Fitting an antibody to a phage tail assembly chaperone-like protein

A phenylalanine on a loop, between a strand and a helix, is the landmark of this site. It belongs to the target, a phage tail assembly chaperone-like domain-containing protein, and the binder is an antibody Fv. All structures and outcomes here come from comparing computed interfaces, and none has been measured.

Target sequence: MARPTQDDFAVFTTRPKISTRDNDESSPTFGQRVVRDFTDAEWDDAKASAQYEIDNWDEAQLGRIRGERDYLLQQSDWAINNDSPLSSADQASVTTWRQELRDLPTSEADVADIVIPACPVSGVVDR

Starting antibody: VH: QVQLLESGAVLARPGTSVKISCKASGFPFTGNNIHWVKQRPGQGLEWIGGNSPVSGTLMYDPKFQGRVTITADTSTSTVFMELSSLRSEDTAVYYCARYFFFSLDYWGQGTLVTVSS VL: DIQMTQSPSSLSASVGDRVTITCKASQDIYNSLSWYQQKPEKAPKSLIYYADRLQDGVPSRFSGSGSGTDYTLTISSLQPEDFATYYCLQLFIDEPTFGGGTKVEIK

Co-folded model of the target and the binder:
């Protein structure tokens, strides 16, 4: 998954428009919704929100990876229990895959390059 | 992992109130970027309320006629929606969703509210 | 208020078909339109925002187009996992409005 840049967010290149109600009683459009551009402050706030997502992406991505790893380990506990209906070969494959999950995330990998390995046995997890 | 986790299903009587929670995790929480969406069984999506992206003011669909209140607790990263004076037509799934730049980009799993006599 | 008219309300298609869904707004919404996919008993999933921007993790067979009042979601080659209901949403005014939905069914 690629790290986001400003090019991935429309807000950095396009000033949004909004419809707001005109509450000026002396205005010819009083009581009507009128279309206007975002003010500079409104647009700066929207850009800051998008920039925050960019700046914090690595930490957020690590959280996503850890959460998915923990979920897949939980979902697959039944597959390696003593009472498992899986063949010995399938249990061995799942055990190897579960160890790959436990090794995630590696401290030496670029966060953008981390890939969660797929379970090699169908029907063990819902993903 | 980014999640919006909603509170469990509710069975309620007409005329009572329900308060649904939506807990955010896996991303920075601001308290003013969660919107609520209703879906009746077999029906489409209906917006209920949320904060204006420009003013931060809470806005509500008028058809709820003041029966909805949205609040936030930033210390627990949780938004609440309270719906009062429950009616049978309030039987629905209620979603929370994160607003981000003209999108509802992350959604809760939904909370079923059943209103029966 | 802005009304969103989504069409068709349902369609039947085969795997590999090109599918086109439209939304018409009652006024110009300046590309403030997003598209969502919903499977039975699941939460909606964001596909497209700001008319034509692909949401992260969404397959490139999905695309959005349009401007002004007329917007289109296109699936270039329908896959088995794409049989779902699709919604548009305008986010131009403070009171967002969903389209009525389009159910895409297996032919």
């Amino acid at each position: 998954m690629a790290r986001p840049t400003q090019d991935d967010f429309a807000v950095f290149t396009t000033r949004p428009k909004i419809s707001t109600r005109d509450n000026d009683e002396s205005s010819p459009t009083f009581g009507q919704r009128v279309v206007r551009d975002f003010t500079d402050a409104e647009w700066d706030d929207a850009k800051a929100s998008a920039q925050y997502e960019i700046d914090n992406w690595d930490e957020a991505q690590l959280g996503r990876i850890r959460g998915e790893r923990d979920y897949l380990l939980q979902q697959s506990d039944w597959a390696i229990n003593n009472d498992s209906p899986l063949s010995s070969a399938d249990q061995a494959s799942v055990t190897t895959w579960r160890q790959e999950l436990r090794d995630l995330p590696t401290s030496e990998a670029d966060v953008a390059d981390i890939v969660i390995p797929a379970c090699p046995v169908s029907g063990v997890v819902d993903r | 992992q980014v999640q919006l986790l909603e509170s469990g299903a509710v069975l309620a009587r007409p005329g009572t109130s329900v308060k649904i929670s939506c807990k955010a995790s896996g991303f920075p929480f601001t308290g003013n970027n969660i919107h609520w969406v209703k879906q009746r069984p077999g029906q489409g999506l209906e917006w209920i309320g949320g904060n204006s992206p420009v003013s931060g003011t809470l806005m509500y669909d008028p058809k709820f006629q003041g029966r909805v209140t949205i609040t936030a607790d930033t210390s627990t990263s949780t938004v609440f929606m309270e719906l009062s004076s429950l009616r049978s037509e309030d039987t629905a799934v209620y979603y929370c969703a994160r607003y981000f730049f003209f999108s509802l980009d992350y959604w809760g799993q939904g909370t079923l509210v059943t209103v029966s006599s | 208020d802005i009304q969103m008219t989504q069409s068709p309300s349902s369609l039947s298609a085969s795997v590999g078909d090109r599918v086109t869904i439209t939304c018409k707004a009652s006024q110009d919404i300046y590309n403030s339109l997003s598209w969502y996919q919903q499977k039975p008993e699941k939460a909606p999933k964001s596909l497209i925002y700001y008319a034509d921007r692909l949401q992260d993790g969404v397959p490139s067979r999905f695309s959005g187009s349009g401007s002004g009042t007329d917007y289109t979601l296109t699936i270039s080659s329908l896959q088995p996992e794409d049989f779902a209901t699709y919604y548009c949403l305008q986010l131009f005014i403070d009171e967002p409005t969903f389209g009525g939905g389009t159910k895409v069914e297996i032919k």

Numbering runs sequentially along each chain. Antibody residues are marked VH or VL, and unmarked residues belong to the target. Each variant is built on and compared with the template, the best design so far.

Would VH p.Val54His, in CDR-H2, help or hurt the interaction with the target? It is predicted to hurt badly, so the template stays. VH Val54 rests against Ile18, Phe38 and Glu42, whereas the histidine variant cannot be placed on the target reliably. A larger, polar ring may fit poorly in this mostly hydrophobic spot.

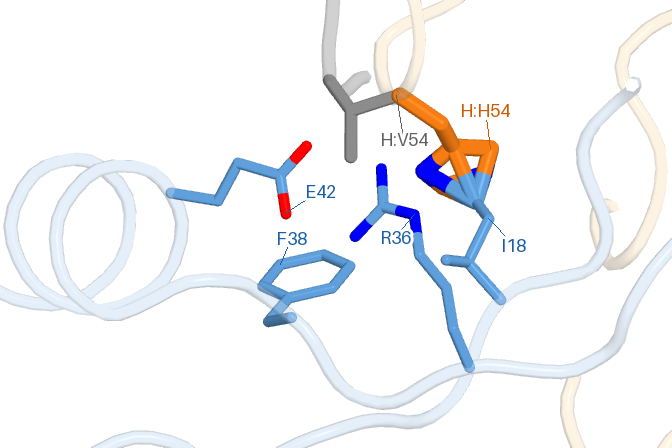
VH p.Val54His near Ile18, Phe38 and Glu42, with the old side chain gray, the new one orange and target residues blue. Only one of the repeated predictions is pictured each time, with dashes for its possible hydrogen bonds; the discussion ignores those that don't recur across predictions.

Does binding drop with VL p.Asp94Glu, in CDR-L3? No, predicted binding climbs, and this variant becomes the template. The aspartate has no lasting contact, while the glutamate lies against Thr20 and hydrogen bonds to it and to the Arg21 backbone. The extra methylene probably brings the carboxylate within reach of this strand, outweighing a lost contact between VH Phe100 and Glu53.

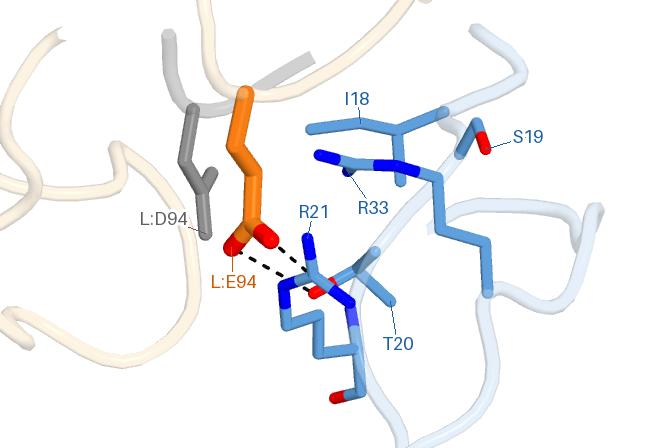
VL p.Asp94Glu beside Ser19, Thr20, Arg21 and Arg33.

Do VH p.Pro28Ile, VH p.Val54Asn and VL p.Phe92Thr together disrupt association with the target? Yes, severely in the prediction, and they are dropped. In the template, VH Pro28 of CDR-H1 meets Tyr52, VH Val54 sits by Ile18 and Phe38, and VL Phe92 of CDR-L3 covers Lys17, Ile18, Ser19 and Val35. The variant has no dependable pose. Putting polar residues at nonpolar contacts is a plausible cause, but no single substitution can be blamed.

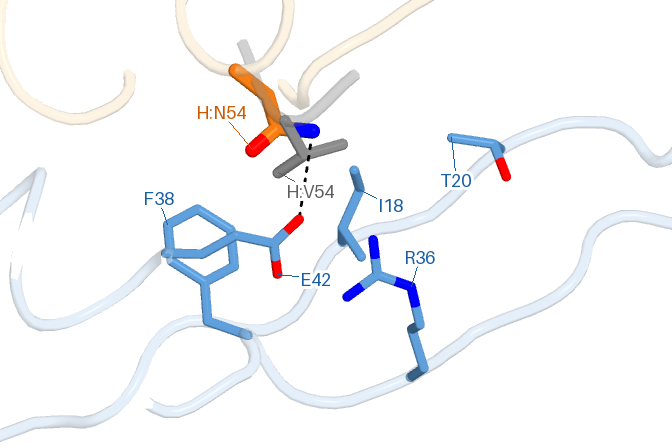
VH p.Val54Asn near Ile18, Phe38 and Glu42.

Would VL p.Asp56Gly, VL p.Phe92Leu and VL p.Ile93Ser help or hurt? They are predicted to help, and all three enter the template. VL Leu92 keeps the phenylalanine's partners and its backbone hydrogen bond with Ser19. VL Ser93 only grazes Ser19, where isoleucine leaned on Ser19 and Arg33, and VL Gly56 in CDR-L2 gives up a faint contact with Met1.

Farther off, the VH Gly26 backbone gains a hydrogen bond to Gln61 and VH Pro28 reaches Glu53, while VL Glu94 loses its bond to Thr20. Smaller side chains may let the antibody settle differently, though the credit belongs to the set.

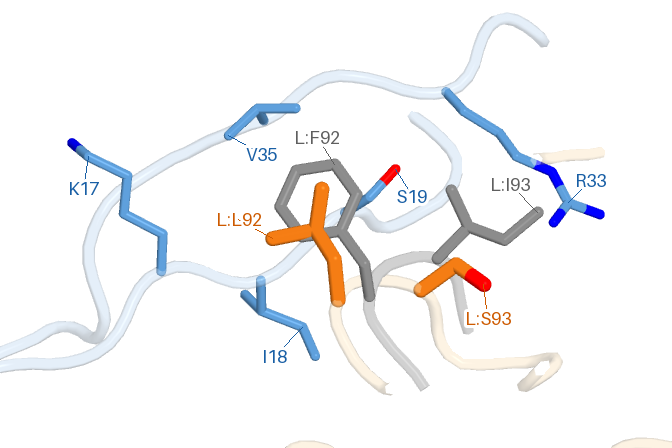
VL p.Phe92Leu and VL p.Ile93Ser near Lys17, Ser19, Arg33 and Val35.

Does binding drop with VH p.Pro53Thr, VH p.Phe102Tyr and VL p.Tyr30Val? Yes, predicted binding falls steeply, and the template is kept. Beforehand, VH Pro53 in CDR-H2 brushes Ile18, VH Phe102 in CDR-H3 lies against Pro16 and Phe38, and VL Tyr30 in CDR-L1 covers Lys17 and Val35. Afterward, no trustworthy pose emerges. A looser loop, a buried hydroxyl or a lost aromatic ring could each contribute.

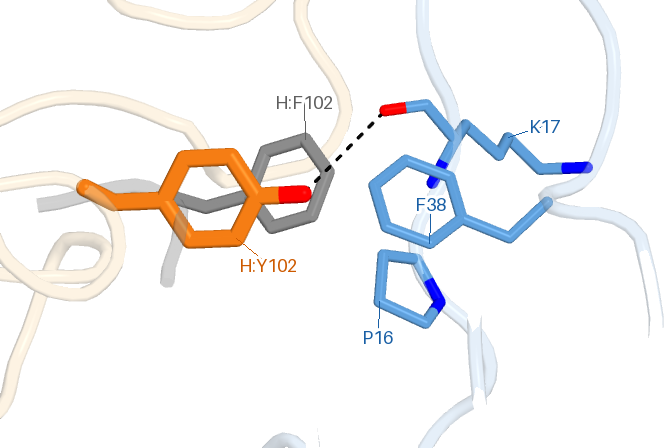
VH p.Phe102Tyr beside Pro16, Lys17 and Phe38.

Does VH p.Phe102Ile alone disrupt association? No, predicted association is essentially unaffected, and the template stands. Isoleucine loses Phe38 and keeps only a light touch on Pro16. Meanwhile VL Glu94 regains its hydrogen bond to Thr20, and VL Tyr49 loses one to the Ala10 backbone. The ring seems dispensable here, at least when its replacement is hydrophobic.

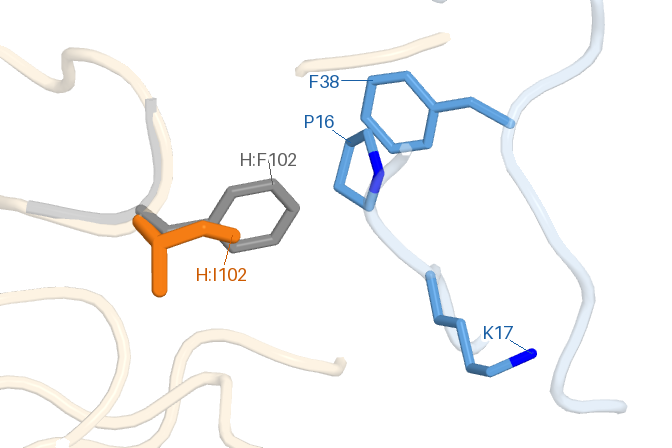
VH p.Phe102Ile beside Pro16, Lys17 and Phe38.

Would VH p.Tyr99Arg, in CDR-H3, help or hurt? It is predicted to help, and it joins the template. The tyrosine has no consistent partner and the arginine merely skims Ile18, so direct contact explains little. Its neighbors rearrange, however. VH Phe101 leaves Ala10 and Pro16 for Phe38 and Ala46, while VH Phe102 trades Phe38 for Ala10. The gain may come from reseating these rings on the hydrophobic surface.

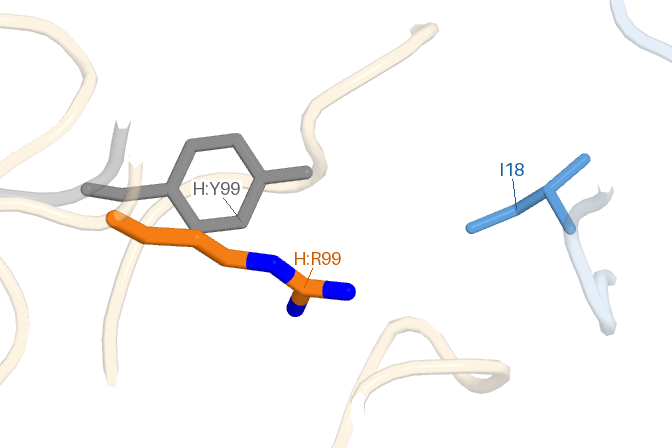
VH p.Tyr99Arg near Ile18.

Does binding drop with VH p.Arg98Gln, at the base of CDR-H3? Yes, the model has it dropping, so the arginine stays. VH Arg98 forms a salt bridge with Glu53 on a target helix, and the shorter, neutral glutamine finds no regular partner. Contacts from VH Ser25 to Arg64, VH Gly26 to Gln61 and VH Pro28 to Glu53 also vanish. New ones, including VH Phe27 with Ala60 and VH Tyr106 with Arg64, apparently fail to compensate.

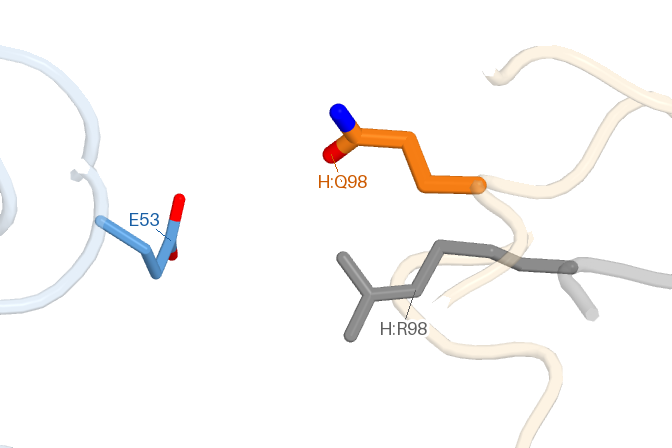
VH p.Arg98Gln near Glu53.

Do VH p.Pro28Met, VH p.Phe101Trp and VL p.Leu92Gln disrupt association? Yes, the predicted disruption is large, and none is kept. VH Met28 holds Tyr52 but loses Glu53. VH Trp101 retains Phe38 and Ala46 while exchanging Val11 for Ser49. VL Gln92 preserves the backbone bond with Ser19 but no longer nestles against Ser19 or Val35. The VH Gly26 bond to Gln61 goes too. Added bulk and polarity may spoil the fit, but their shares cannot be separated.

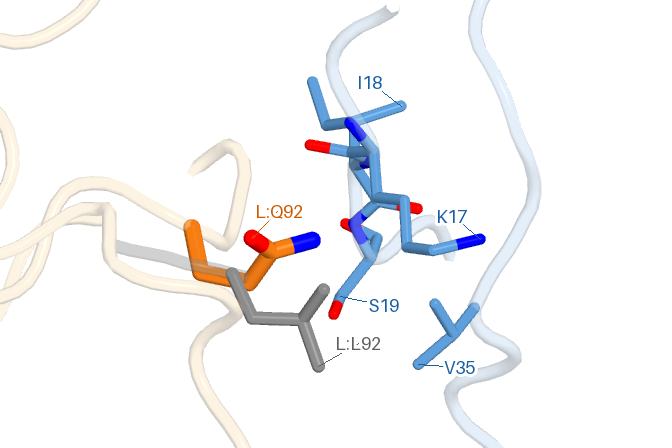
VL p.Leu92Gln near Lys17, Ile18, Ser19 and Val35.

Would VL p.Arg53Gln, in CDR-L2, help or hurt? Neither, really: predicted binding is about level, and the template is unchanged. The arginine hydrogen bonds to Thr14, while the glutamine makes no persistent contact. That bond appears to be worth little, perhaps because water can take its place.

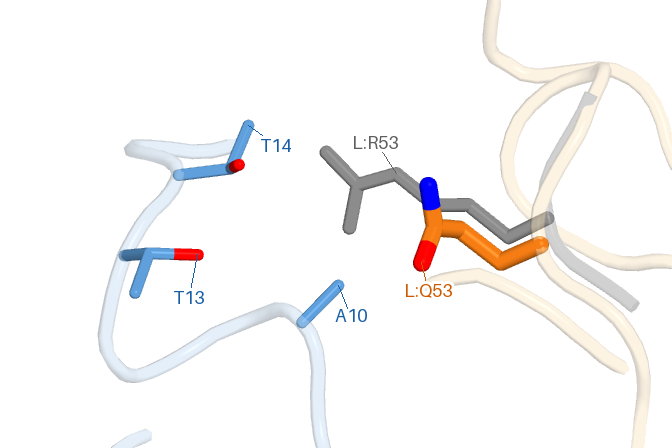
VL p.Arg53Gln near Ala10, Thr13 and Thr14.

Does binding drop with VH p.Pro28Leu? Yes, it is expected to drop, and the proline remains. Proline fits against both Tyr52 and Glu53, but leucine meets only Tyr52, and a new contact between VL Arg53 and Ala10 does not make up the difference. Proline's compact ring may suit this helix face while also holding CDR-H1 in shape.

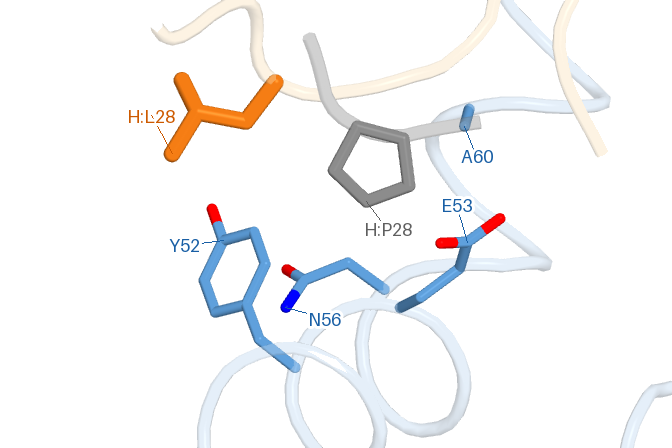
VH p.Pro28Leu near Tyr52, Glu53, Asn56 and Ala60.

Does VH p.Arg98Gly disrupt association? Yes, modelled association weakens, and the variant is set aside. Glycine has no side chain to offer Glu53. As with glutamine, the contacts of VH Ser25, VH Gly26 and VH Pro28 with Arg64, Gln61 and Glu53 disappear as well, although VH Gln3 picks up Arg64. The repeated pattern suggests that the salt bridge helps position CDR-H1.

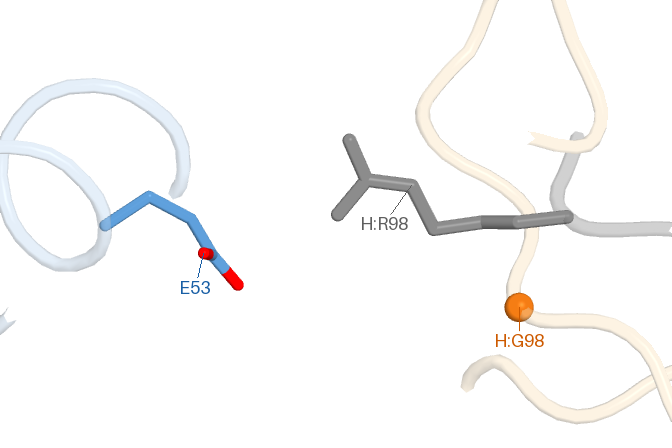
VH p.Arg98Gly near Glu53.

Would VH p.Arg99Ile, VL p.Tyr49His and VL p.Arg53Lys help or hurt? They are predicted to hurt, so the template holds. VH Ile99 loses the slight contact with Ile18. At the framework position, VL His49 scarcely reaches Ala10, where tyrosine sat snugly. VL Lys53 rests on Ala10 instead of bonding to Thr14, and VL Glu94 loses its hydrogen bond to Thr20. Since glutamine is tolerated at VL position 53, the other two substitutions are likelier causes, though neither is tested alone.

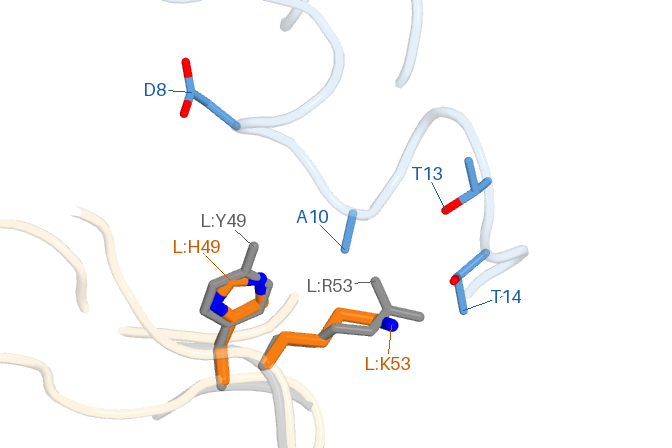
VL p.Arg53Lys and VL p.Tyr49His near Asp8, Ala10 and Thr14.

Does binding drop with VH p.Gly26Leu, in CDR-H1? Yes, computed binding declines, and the glycine is retained. Leucine gains contact with Ala60 and Arg64, but the backbone hydrogen bond to Gln61 is lost and VH Ser25 leaves Arg64. A side chain here probably keeps the loop from approaching the helix closely.

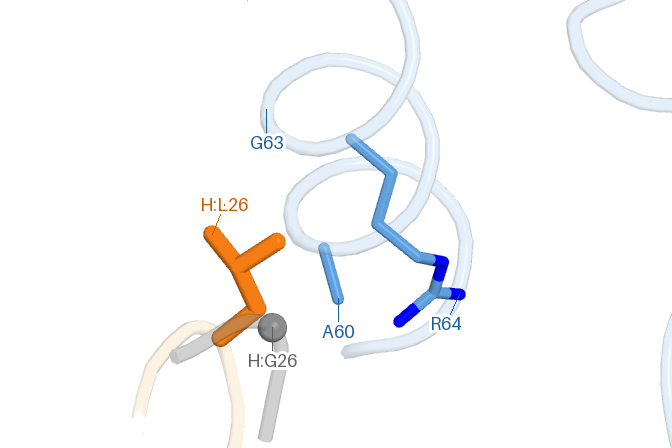
VH p.Gly26Leu near Ala60, Gly63 and Arg64, with the old binder laid onto the new pose.

Do VH p.Gly26Ala, VH p.Pro28Gly and VL p.Leu92Phe disrupt association? Yes, strongly according to the model, and they are not adopted. VH Ala26 lacks the bond to Gln61 and just brushes Ala60, while VH Gly28 hardly reaches Tyr52 and Glu53. VH Ser25 again leaves Arg64, and Thr14 loses both VH Phe102 and VL Arg53. VL Phe92 keeps all the leucine's partners, so suspicion falls on the CDR-H1 pair, without proof.

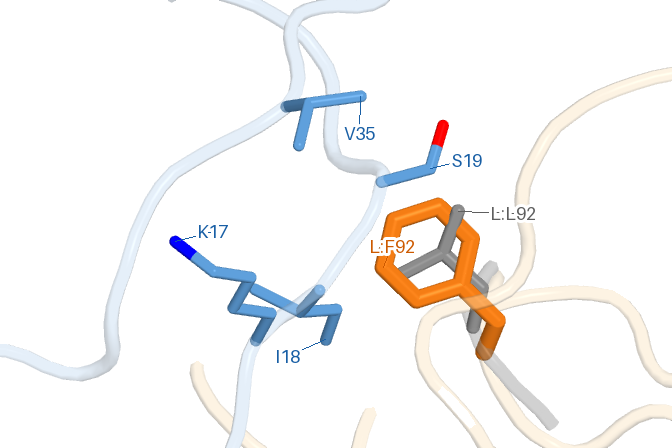
VL p.Leu92Phe near Lys17, Ile18, Ser19 and Val35.

The best design overall is the template carrying VH p.Tyr99Arg with VL p.Asp56Gly, VL p.Phe92Leu, VL p.Ile93Ser and VL p.Asp94Glu. Its interface is modelled with confidence, and it is predicted to bind far better than the starting antibody.

Final antibody: VH: QVQLLESGAVLARPGTSVKISCKASGFPFTGNNIHWVKQRPGQGLEWIGGNSPVSGTLMYDPKFQGRVTITADTSTSTVFMELSSLRSEDTAVYYCARRFFFSLDYWGQGTLVTVSS VL: DIQMTQSPSSLSASVGDRVTITCKASQDIYNSLSWYQQKPEKAPKSLIYYADRLQGGVPSRFSGSGSGTDYTLTISSLQPEDFATYYCLQLLSEEPTFGGGTKVEIK

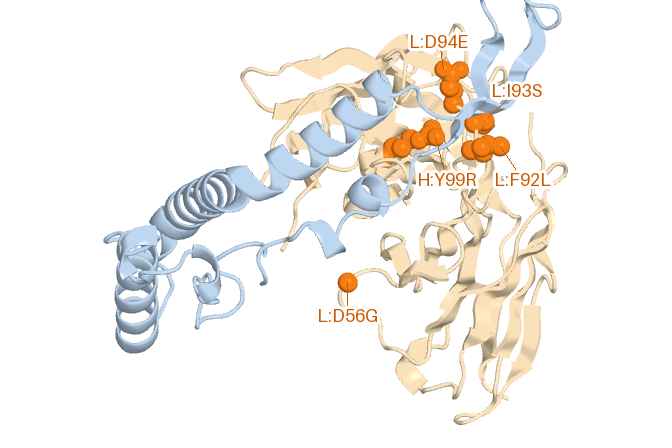
The whole final complex, with the target pale blue, the antibody pale orange and side chains that differ from the start as orange spheres.

What does this target want from a binder? The predictions favor hydrophobic side chains at the center: a compact VH Val54 against Ile18 and Phe38, VH Phe100 on Phe9, Ser49 and Ala50, and VH Phe101 on Val11, Phe38 and Ala46. VH position 102, by Pro16, accepts phenylalanine or isoleucine. Arginine is favored over tyrosine at VH position 99, seemingly for its effect on its neighbors.

Along the helices, the predictions favor a long, positive VH Arg98 paired with Glu53, a rigid VH Pro28 against Tyr52, and VH Gly26 with its backbone close to Gln61. Along the strands, they favor VL Tyr30 and a nonpolar VL residue 92 over Lys17 and Val35. They also favor the reach of VL Glu94, which in the final model bonds to Thr20 and joins VL Glu95 in forming salt bridges with Arg33. VL Arg53 can give way to glutamine at little predicted cost.

The changes to avoid, on these predictions, are removing the charge at VH position 98, placing leucine at VH position 26 or 28, and putting histidine at VH position 54. Other polar replacements at the hydrophobic contacts deserve caution, though they fare poorly only in combinations that leave the cause uncertain.